User: The target is an outer membrane protein from Gammaproteobacteria: MKKLFAAAIFLSVIPNAYALSHGDTATLKEGTFNCKKLTDFYEMISYIQDKDQQGMMGLITSGKCRLLKESMTVEIQNVDDKGFVFFITPGGHGGWSATQFFKE

The starting nanobody, numbered sequentially, is: QVQLVESGGGLVQAGASLRLSCAASGSISSSNIAAMGWYRQAPGKQRELVAAIFIGLGEINYADSVKGRFTISRDRAKNMVYLQMNSLKPEDTAVYYCNFLLNLRGVLRYSWGQGTQVTVSS

Modelled complex:
Amino acid sequence: MKKLFAAAIFLSVIPNAYALSHGDTATLKEGTFNCKKLTDFYEMISYIQDKDQQGMMGLITSGKCRLLKESMTVEIQNVDDKGFVFFITPGGHGGWSATQFFKE
Amino acid sequence: QVQLVESGGGLVQAGASLRLSCAASGSISSSNIAAMGWYRQAPGKQRELVAAIFIGLGEINYADSVKGRFTISRDRAKNMVYLQMNSLKPEDTAVYYCNFLLNLRGVLRYSWGQGTQVTVSS
């Protein structure tokens, strides 16, 4: 009985999937980016993957996106099943990011 | 690797319509597609986003210059995305590219098509 119970407990240990939900407080990692609009975030991903520094800097200097120099704690407002995340800062500003950019 | 192929471009008169299609091939699960989009690049200009569908959110966004004239849509079963372009203007002349954004357990990956030329004469 104890061995079967211990085996059942071990088998029920699921490797964690980092999950964000509406209303959670979560921390964005240093060195990640976030953007004001979802389309800005979508465009930034393409610039990063293309290694287009001019495109990336254009989004940052225009204020459409920012690169975090320090981690930042925010409130999660929306998470979709494709990994896009909308958050609110303590100052009340909205932003778009991805689940992979948050600390576990 | 996903391969994307655009079609439906051509030369048309101002005021005409065209419908672009983008077909995805290779190993792709439709459940991993996070977004689909159309970009365009005119000679001497930077590539710009024209329209996007965000699959999980169900949101559709357009560039201001095409709102009310262009419509993006998709065929979920065939992993295809379309751009209906009405009331075409000479300023719409560009190479049009489709883009798929995949999310594989938090790893975001995009693919580009080769592009299709759209030319609108005055």

Expert: All structures and effects on binding here are computed estimates, untested by experiment.

User: If we make p.Gly37Pro and p.Leu57Val in the binder, do we lose predicted affinity?

Expert: Yes, it falls sharply, and the starting design stays as the template. Gly37 in CDR1 has a backbone hydrogen bond to target Tyr42, while Leu57 in CDR2 packs against target Asp80 and Trp96. The candidate has no reliable pose. Proline removes the backbone NH, a plausible cause.

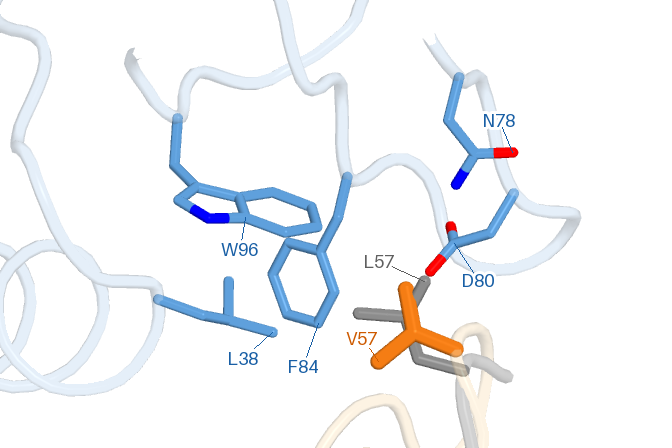
p.Leu57Val near target Asp80 and Trp96, with the old side chain gray, the new one orange and target residues blue. Only one of the repeated predictions is pictured each time, with dashes for its possible hydrogen bonds; some don't hold up in repeat predictions, and the text doesn't count them.

User: Is modeled binding diminished with p.Gly37Ser, p.Phe54Val, p.Leu57Phe and p.Leu108Phe?

Expert: Yes, greatly. In the template, Phe54 of CDR2 covers target Leu38, Thr39, Tyr42 and Phe84, and Leu108 of CDR3 rests on target Ile45. Valine may be too small to replace the ring, but the candidate cannot be placed with confidence and no swap is isolated.

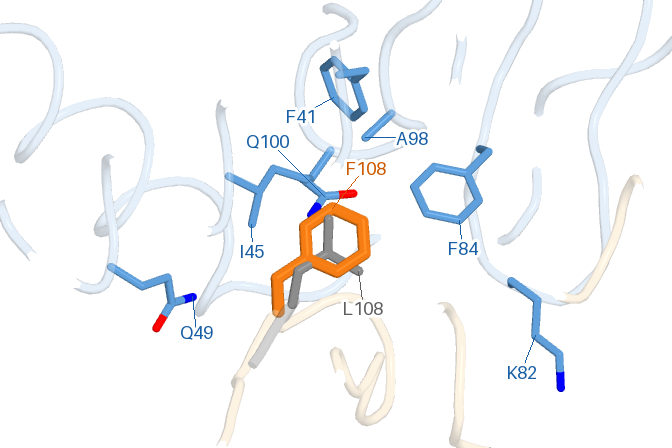
p.Leu108Phe near target Ile45 and Gln49.

User: Does predicted binding survive p.Phe54Ser and p.Leu57Met intact?

Expert: No, it weakens severely, and no trustworthy complex emerges. Methionine keeps leucine's greasy character, whereas serine puts a small polar group on a largely hydrophobic patch, so position 54 is the likelier cause.

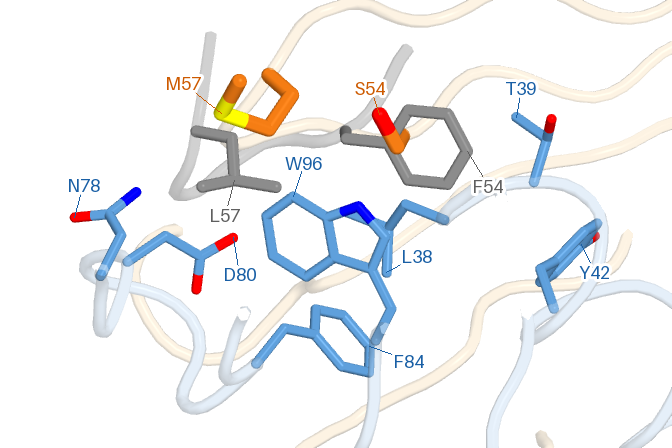
p.Leu57Met and p.Phe54Ser near target Leu38, Tyr42, Phe84 and Trp96.

User: Describe how the candidate with p.Ser31Leu, p.Leu57Asn, p.Leu101Val and p.Leu108Pro compares with the template.

Expert: It is predicted to bind more weakly. Leu31 keeps the backbone hydrogen bond to target Lys82, but Asn57 only grazes target Asp80 and Trp96. In CDR3, the shorter Val101 retains target Tyr42 and Ile45 but loses Phe84, and Pro108 gives up both the packing on Ile45 and a backbone bond to target Gln49. The pose shifts, and contacts gained elsewhere apparently fail to compensate.

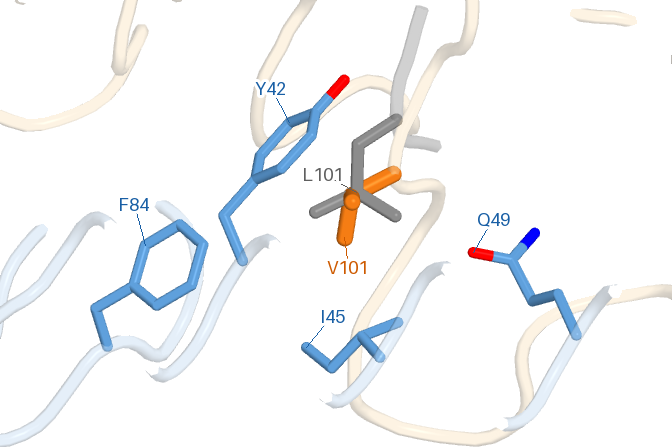
p.Leu101Val near target Tyr42, Ile45 and Phe84.

User: Would you keep or drop p.Ile55Gln, p.Leu57Tyr, p.Glu59Phe and p.Arg109Ser?

Expert: Drop them; expected binding suffers badly. Glu59 and Arg109 hardly touch the target, while Ile55 packs on its Lys82 and Leu57 on its Asp80 and Trp96. Tyrosine may fit that spot poorly, though without a dependable pose this is a guess.

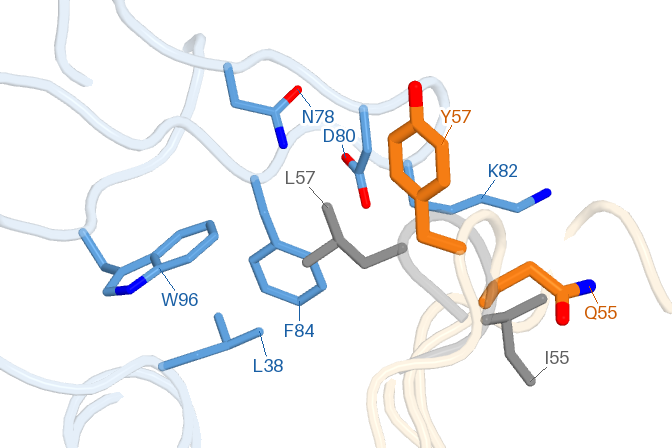
p.Leu57Tyr and p.Ile55Gln near target Asp80, Lys82 and Trp96, overlaid on the template's pose.

User: Do p.Ile55Leu, p.Leu57Trp, p.Asn103Pro and p.Leu108Tyr weaken or strengthen the association?

Expert: They weaken it greatly in the prediction, leaving the pose uncertain. Asn103 in CDR3 hydrogen-bonds to the backbone of target Lys82, which proline's side chain cannot do. Bulky rings also replace two interface leucines, so several causes are possible.

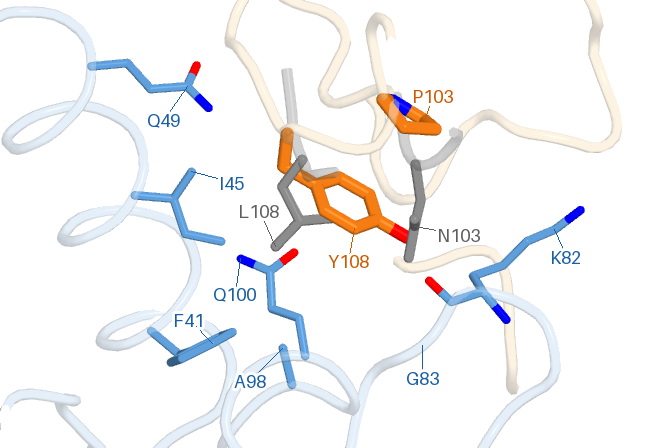
p.Leu108Tyr and p.Asn103Pro near target Ile45, Gln49 and Lys82, overlaid on the template's pose.

User: If we make p.Met36Leu, p.Gly37Leu, p.Leu57Met and p.Arg109Glu, does predicted affinity drop?

Expert: Yes, steeply, with no credible pose. Met36 and Arg109 are marginal contacts, but Gly37 lies against target Tyr42. Proline, serine and leucine there all appear in poor candidates, hinting at little room for a side chain, although each comes with other swaps.

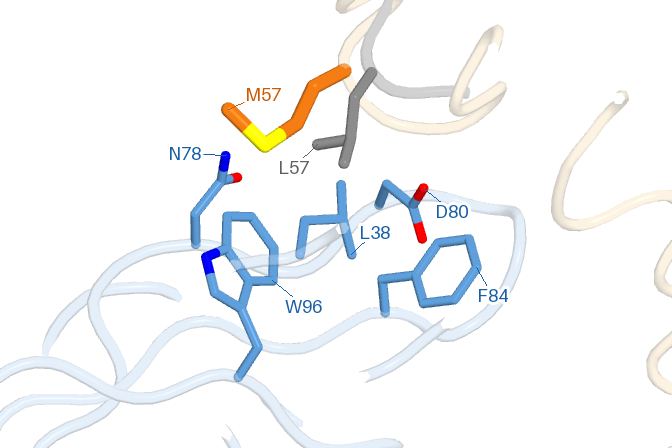
p.Leu57Met near target Asp80 and Trp96, overlaid on the template's pose.

User: Is modeled binding diminished with p.Asn32Asp and p.Tyr110His?

Expert: No, it is enhanced, and this candidate becomes the template. Tyr110 in CDR3 lies along target Ser46, Gln49 and Asp50, hydrogen-bonding to Asp50. His110 instead packs on target Tyr42, Ile45 and Ser46, bonds to the backbone of Tyr42 and Ser46, and keeps its own backbone bond to Gln49. The smaller ring may sit better on this helix, even though Gly37 and Leu108 lose backbone bonds. Position 32 loses a faint contact with target Lys82, and its contribution cannot be separated.

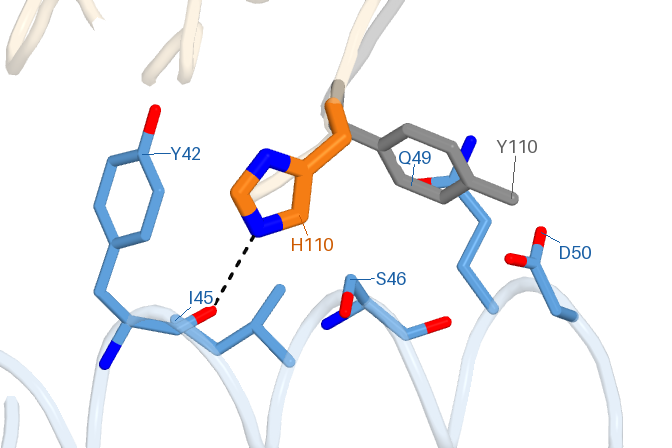
p.Tyr110His near target Tyr42, Ile45, Ser46 and Asp50.

User: Does binding survive p.Ala34Gly and p.Phe54Ser intact?

Expert: No, it is predicted to weaken drastically, and no convincing pose remains. Ala34 in CDR1 packs on target Lys82 and Phe84, and Phe54 also reaches Phe84. Both swaps strip nonpolar surface from the same region, which probably explains the loss.

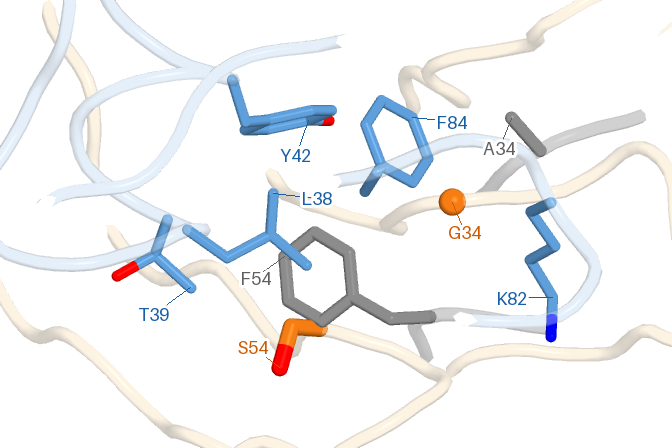
p.Phe54Ser and p.Ala34Gly near target Tyr42, Lys82 and Phe84.

User: Describe how the candidate with p.Ile33Thr, p.Ala34Asp, p.Asn61Glu and p.His110Gly compares.

Expert: It binds far more weakly in the model. Thr33, Asp34 and Glu61 keep their predecessors' contacts, though Asp34 brings a charge against target Phe84. Gly110 merely brushes target Ile45 and Gln49, giving up histidine's packing and hydrogen bonds. The emptied site and the charge may both cost binding.

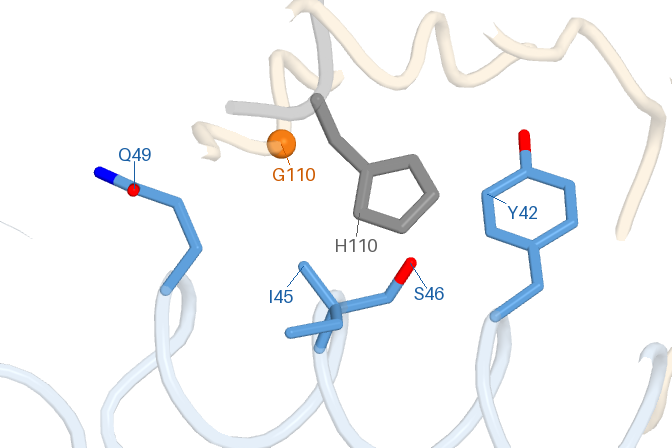
p.His110Gly near target Tyr42, Ile45, Ser46 and Gln49.

User: Would you keep or drop p.Val107Gln and p.His110Leu?

Expert: Keep them; predicted binding improves, giving a new template. Position 107 stays at the fringe, near target Gln100. Leu110 loses histidine's bonds to the helix backbone but still packs on target Tyr42, Ile45 and Ser46 and bonds to Gln49. Gly37 regains its bond to Tyr42 and Ala52 now packs there, while Leu108 leaves Ile45. Nonpolar fit at 110 may matter more than side-chain hydrogen bonds.

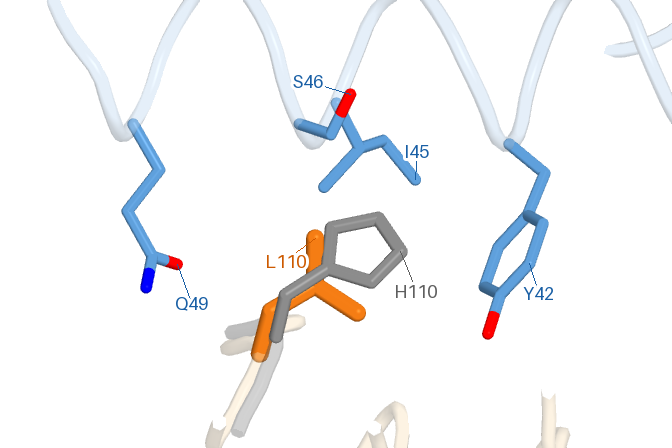
p.His110Leu near target Tyr42, Ile45, Ser46 and Gln49.

User: Do p.Ser31Arg, p.Ala52Leu, p.Asn103Ile and p.Leu110Val weaken or strengthen the association?

Expert: They are expected to weaken it greatly, and the pose is unresolved. Arg31 brings positive charge toward target Lys82, and Ile103 lacks the amide that bonds to that residue's backbone. Leu52 could crowd target Tyr42, and Val110 has less reach. Any of these could contribute.

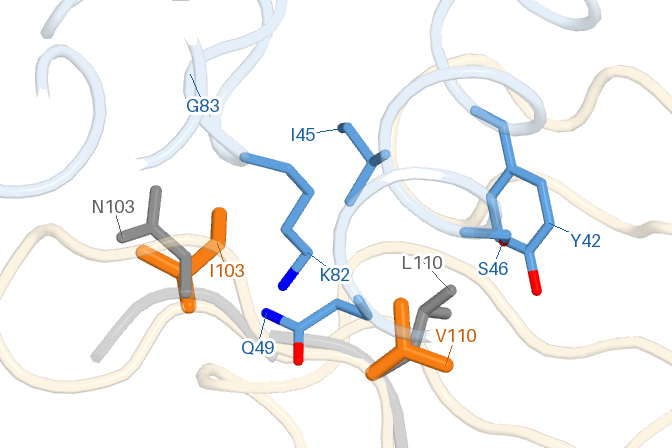
p.Leu110Val and p.Asn103Ile near target Tyr42, Ile45 and Lys82.

User: If we make p.Gly106Thr and p.Leu110Tyr, do we lose affinity?

Expert: Yes, predicted affinity falls a long way. Tyr110 packs on target Ile45, Ser46 and Gln49 but, unlike leucine, misses Tyr42. Position 106 loses its light touch on target Gln100, and Leu108 loses a backbone bond to it. The result fits a preference for leucine at 110, though replacing a flexible glycine may also strain CDR3.

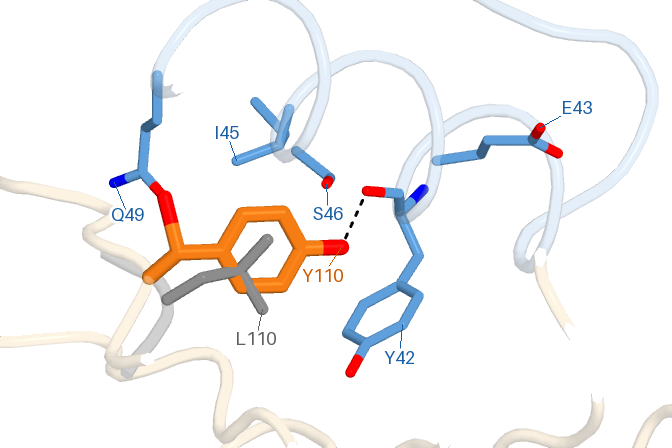
p.Leu110Tyr near target Tyr42, Ile45, Ser46 and Gln49.

User: Is modeled binding diminished with p.Asn99Arg, p.Asn103Val, p.Leu108Ile and p.Leu110Arg?

Expert: Yes, heavily, and the candidate has no well-defined placement. In the template, Asn99 hydrogen-bonds to target Tyr42, Asn103 to target Lys82 and Leu108's backbone to target Gln100. Removing both amides and putting long, charged arginines beside Tyr42 probably disrupts the center of the interface.

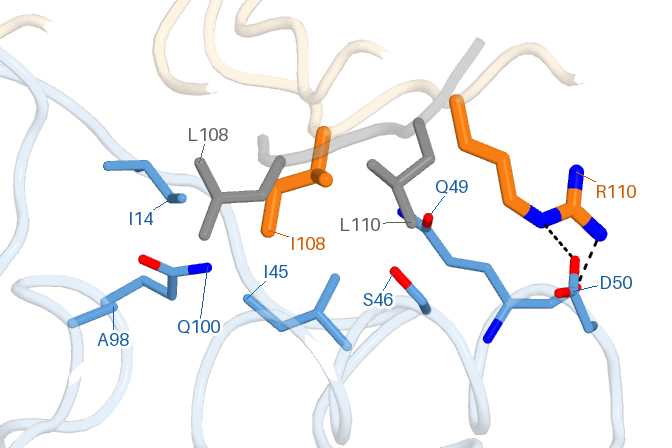
p.Leu110Arg and p.Leu108Ile near target Ile45, Gln49 and Gln100.

User: Does binding survive p.Ser30Asp, p.Met36Leu, p.Ile55Pro and p.Ile60Tyr intact?

Expert: Yes, it is predicted to improve, and this becomes the template. The swapped residues' contacts don't explain why: positions 30 and 36 remain marginal, 60 stays off the target, and Pro55 gives up packing on target Lys82, as does Ala34. However, framework Tyr39 gains a hydrogen bond to the backbone of target Tyr42 and packs on target Glu43 and Ser46, so the benefit may be indirect.

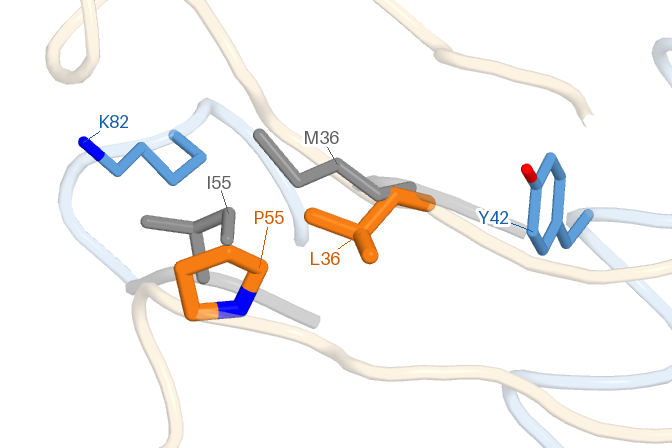
p.Ile55Pro and p.Met36Leu near target Tyr42 and Lys82.

User: Describe how the candidate with p.Asp30Ile, p.Leu36Met, p.Phe54Leu and p.Gln107Arg compares.

Expert: Its computed binding is much weaker. Positions 30, 36 and 107 stay peripheral. Leu54 keeps target Leu38 and Thr39 but loses Tyr42 and Phe84, and Leu57 trades target Asp80 for Leu38. Together with the valine and serine candidates, this suggests that 54 needs a ring large enough to span the patch.

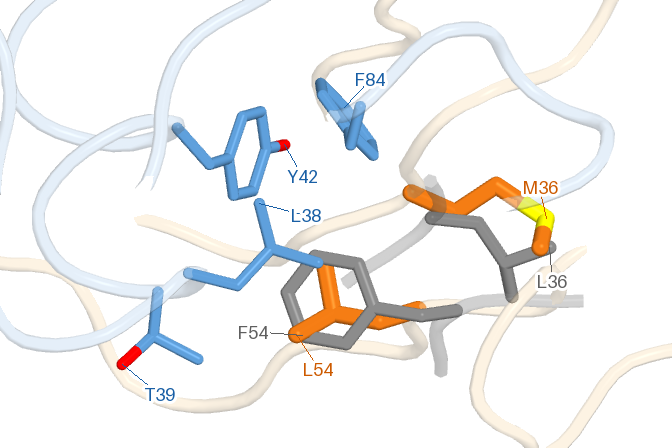
p.Phe54Leu and p.Leu36Met near target Leu38, Thr39, Tyr42 and Phe84.

User: Would you keep or drop p.Asp30Glu and p.Leu36Phe?

Expert: Either way; predicted binding hardly shifts, so the template stands. Before and after, position 30 only skims target Lys82 and position 36 target Tyr42. Such loose contacts presumably leave room for larger side chains of similar character.

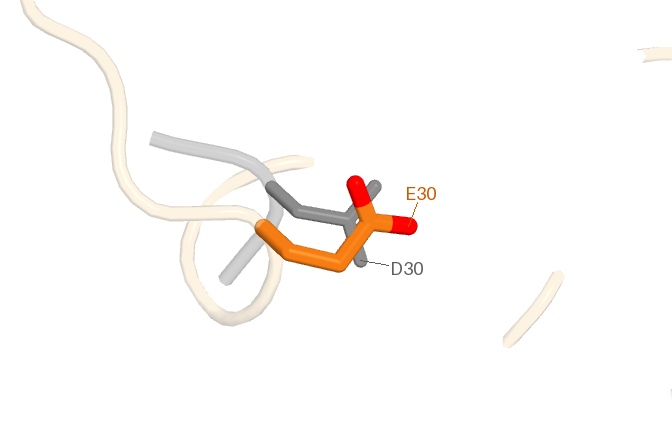
p.Asp30Glu, with no target residue close enough to be drawn.

User: Do p.Ile33Pro and p.Leu57Met weaken or strengthen the association?

Expert: Neither to any clear degree in the model, and the template is unchanged. Pro33 stays marginal, and Met57 packs on target Asp80 and Trp96 as leucine does. Ser31 loses its bond to target Lys82, while Ala34 regains packing there. Methionine seems tolerated, which points to the accompanying swaps in the earlier Met57 candidates.

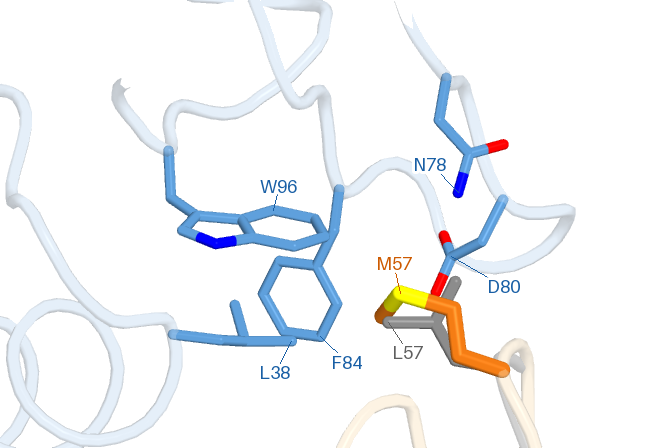
p.Leu57Met near target Asp80 and Trp96.

User: If we make p.Ala34Gly and p.Leu110Phe, do we lose predicted affinity?

Expert: Yes, by a wide margin, so neither is carried forward. Without its methyl group, position 34 no longer packs on target Phe84, and Phe54 loses that contact too. Phe110 keeps most of leucine's contacts but not the packing on target Gln49, while Tyr39 loses its bond to target Tyr42 and its packing on Ser46. Either swap could be responsible.

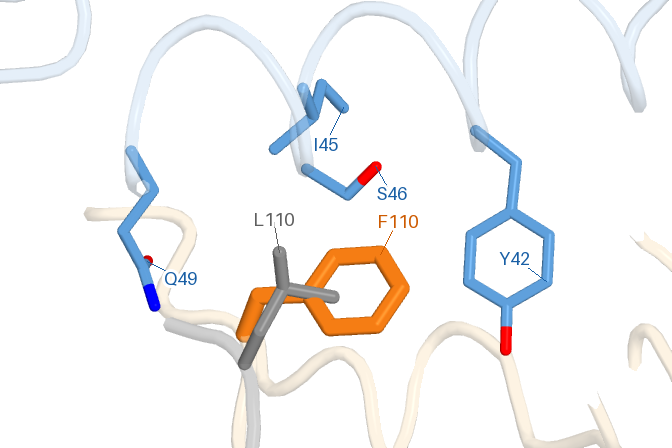
p.Leu110Phe near target Tyr42, Ile45, Ser46 and Gln49.

User: Which design is best overall?

Expert: The current template, which is predicted to bind far better than the start, with a confidently modeled interface. It carries p.Ser30Asp, p.Asn32Asp, p.Met36Leu, p.Ile55Pro, p.Ile60Tyr, p.Val107Gln and p.Tyr110Leu.

Its sequence is: QVQLVESGGGLVQAGASLRLSCAASGSISDSDIAALGWYRQAPGKQRELVAAIFPGLGEYNYADSVKGRFTISRDRAKNMVYLQMNSLKPEDTAVYYCNFLLNLRGQLRLSWGQGTQVTVSS

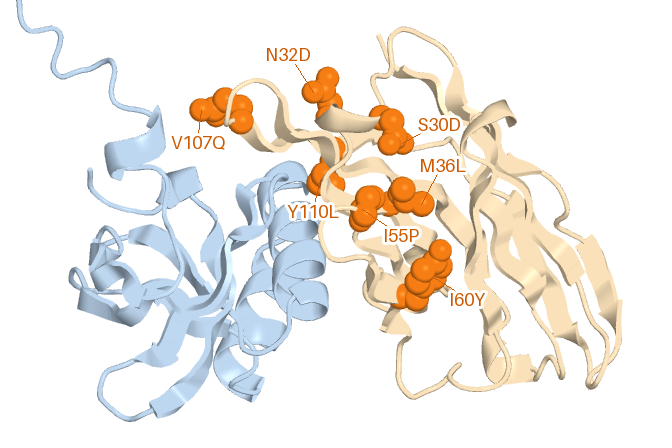
The final complex, with the target pale blue, the binder pale orange and side chains that differ from the start as orange spheres.

User: What does this target want from a binder?

Expert: The predictions favor close packing around target Tyr42, Ile45 and Phe84. On the binder, that means an aromatic Phe54, leucine at 101 and 110, leucine or methionine at 57, and small residues at Ala34, Gly37 and Ala52. Tyr39 and Asn99 hydrogen-bond to target Tyr42, Ser31 and Asn103 to target Lys82, and framework Arg47 forms a salt bridge with target Asp50. Peripheral positions such as 30, 33 and 36 appear more forgiving.

The predictions disfavor shrinking 54, losing the methyl at 34, adding a side chain at 37, replacing the asparagines at 99 and 103, or putting large rings at 57 and 110. Because the swaps always come in groups, each of these preferences is an inference.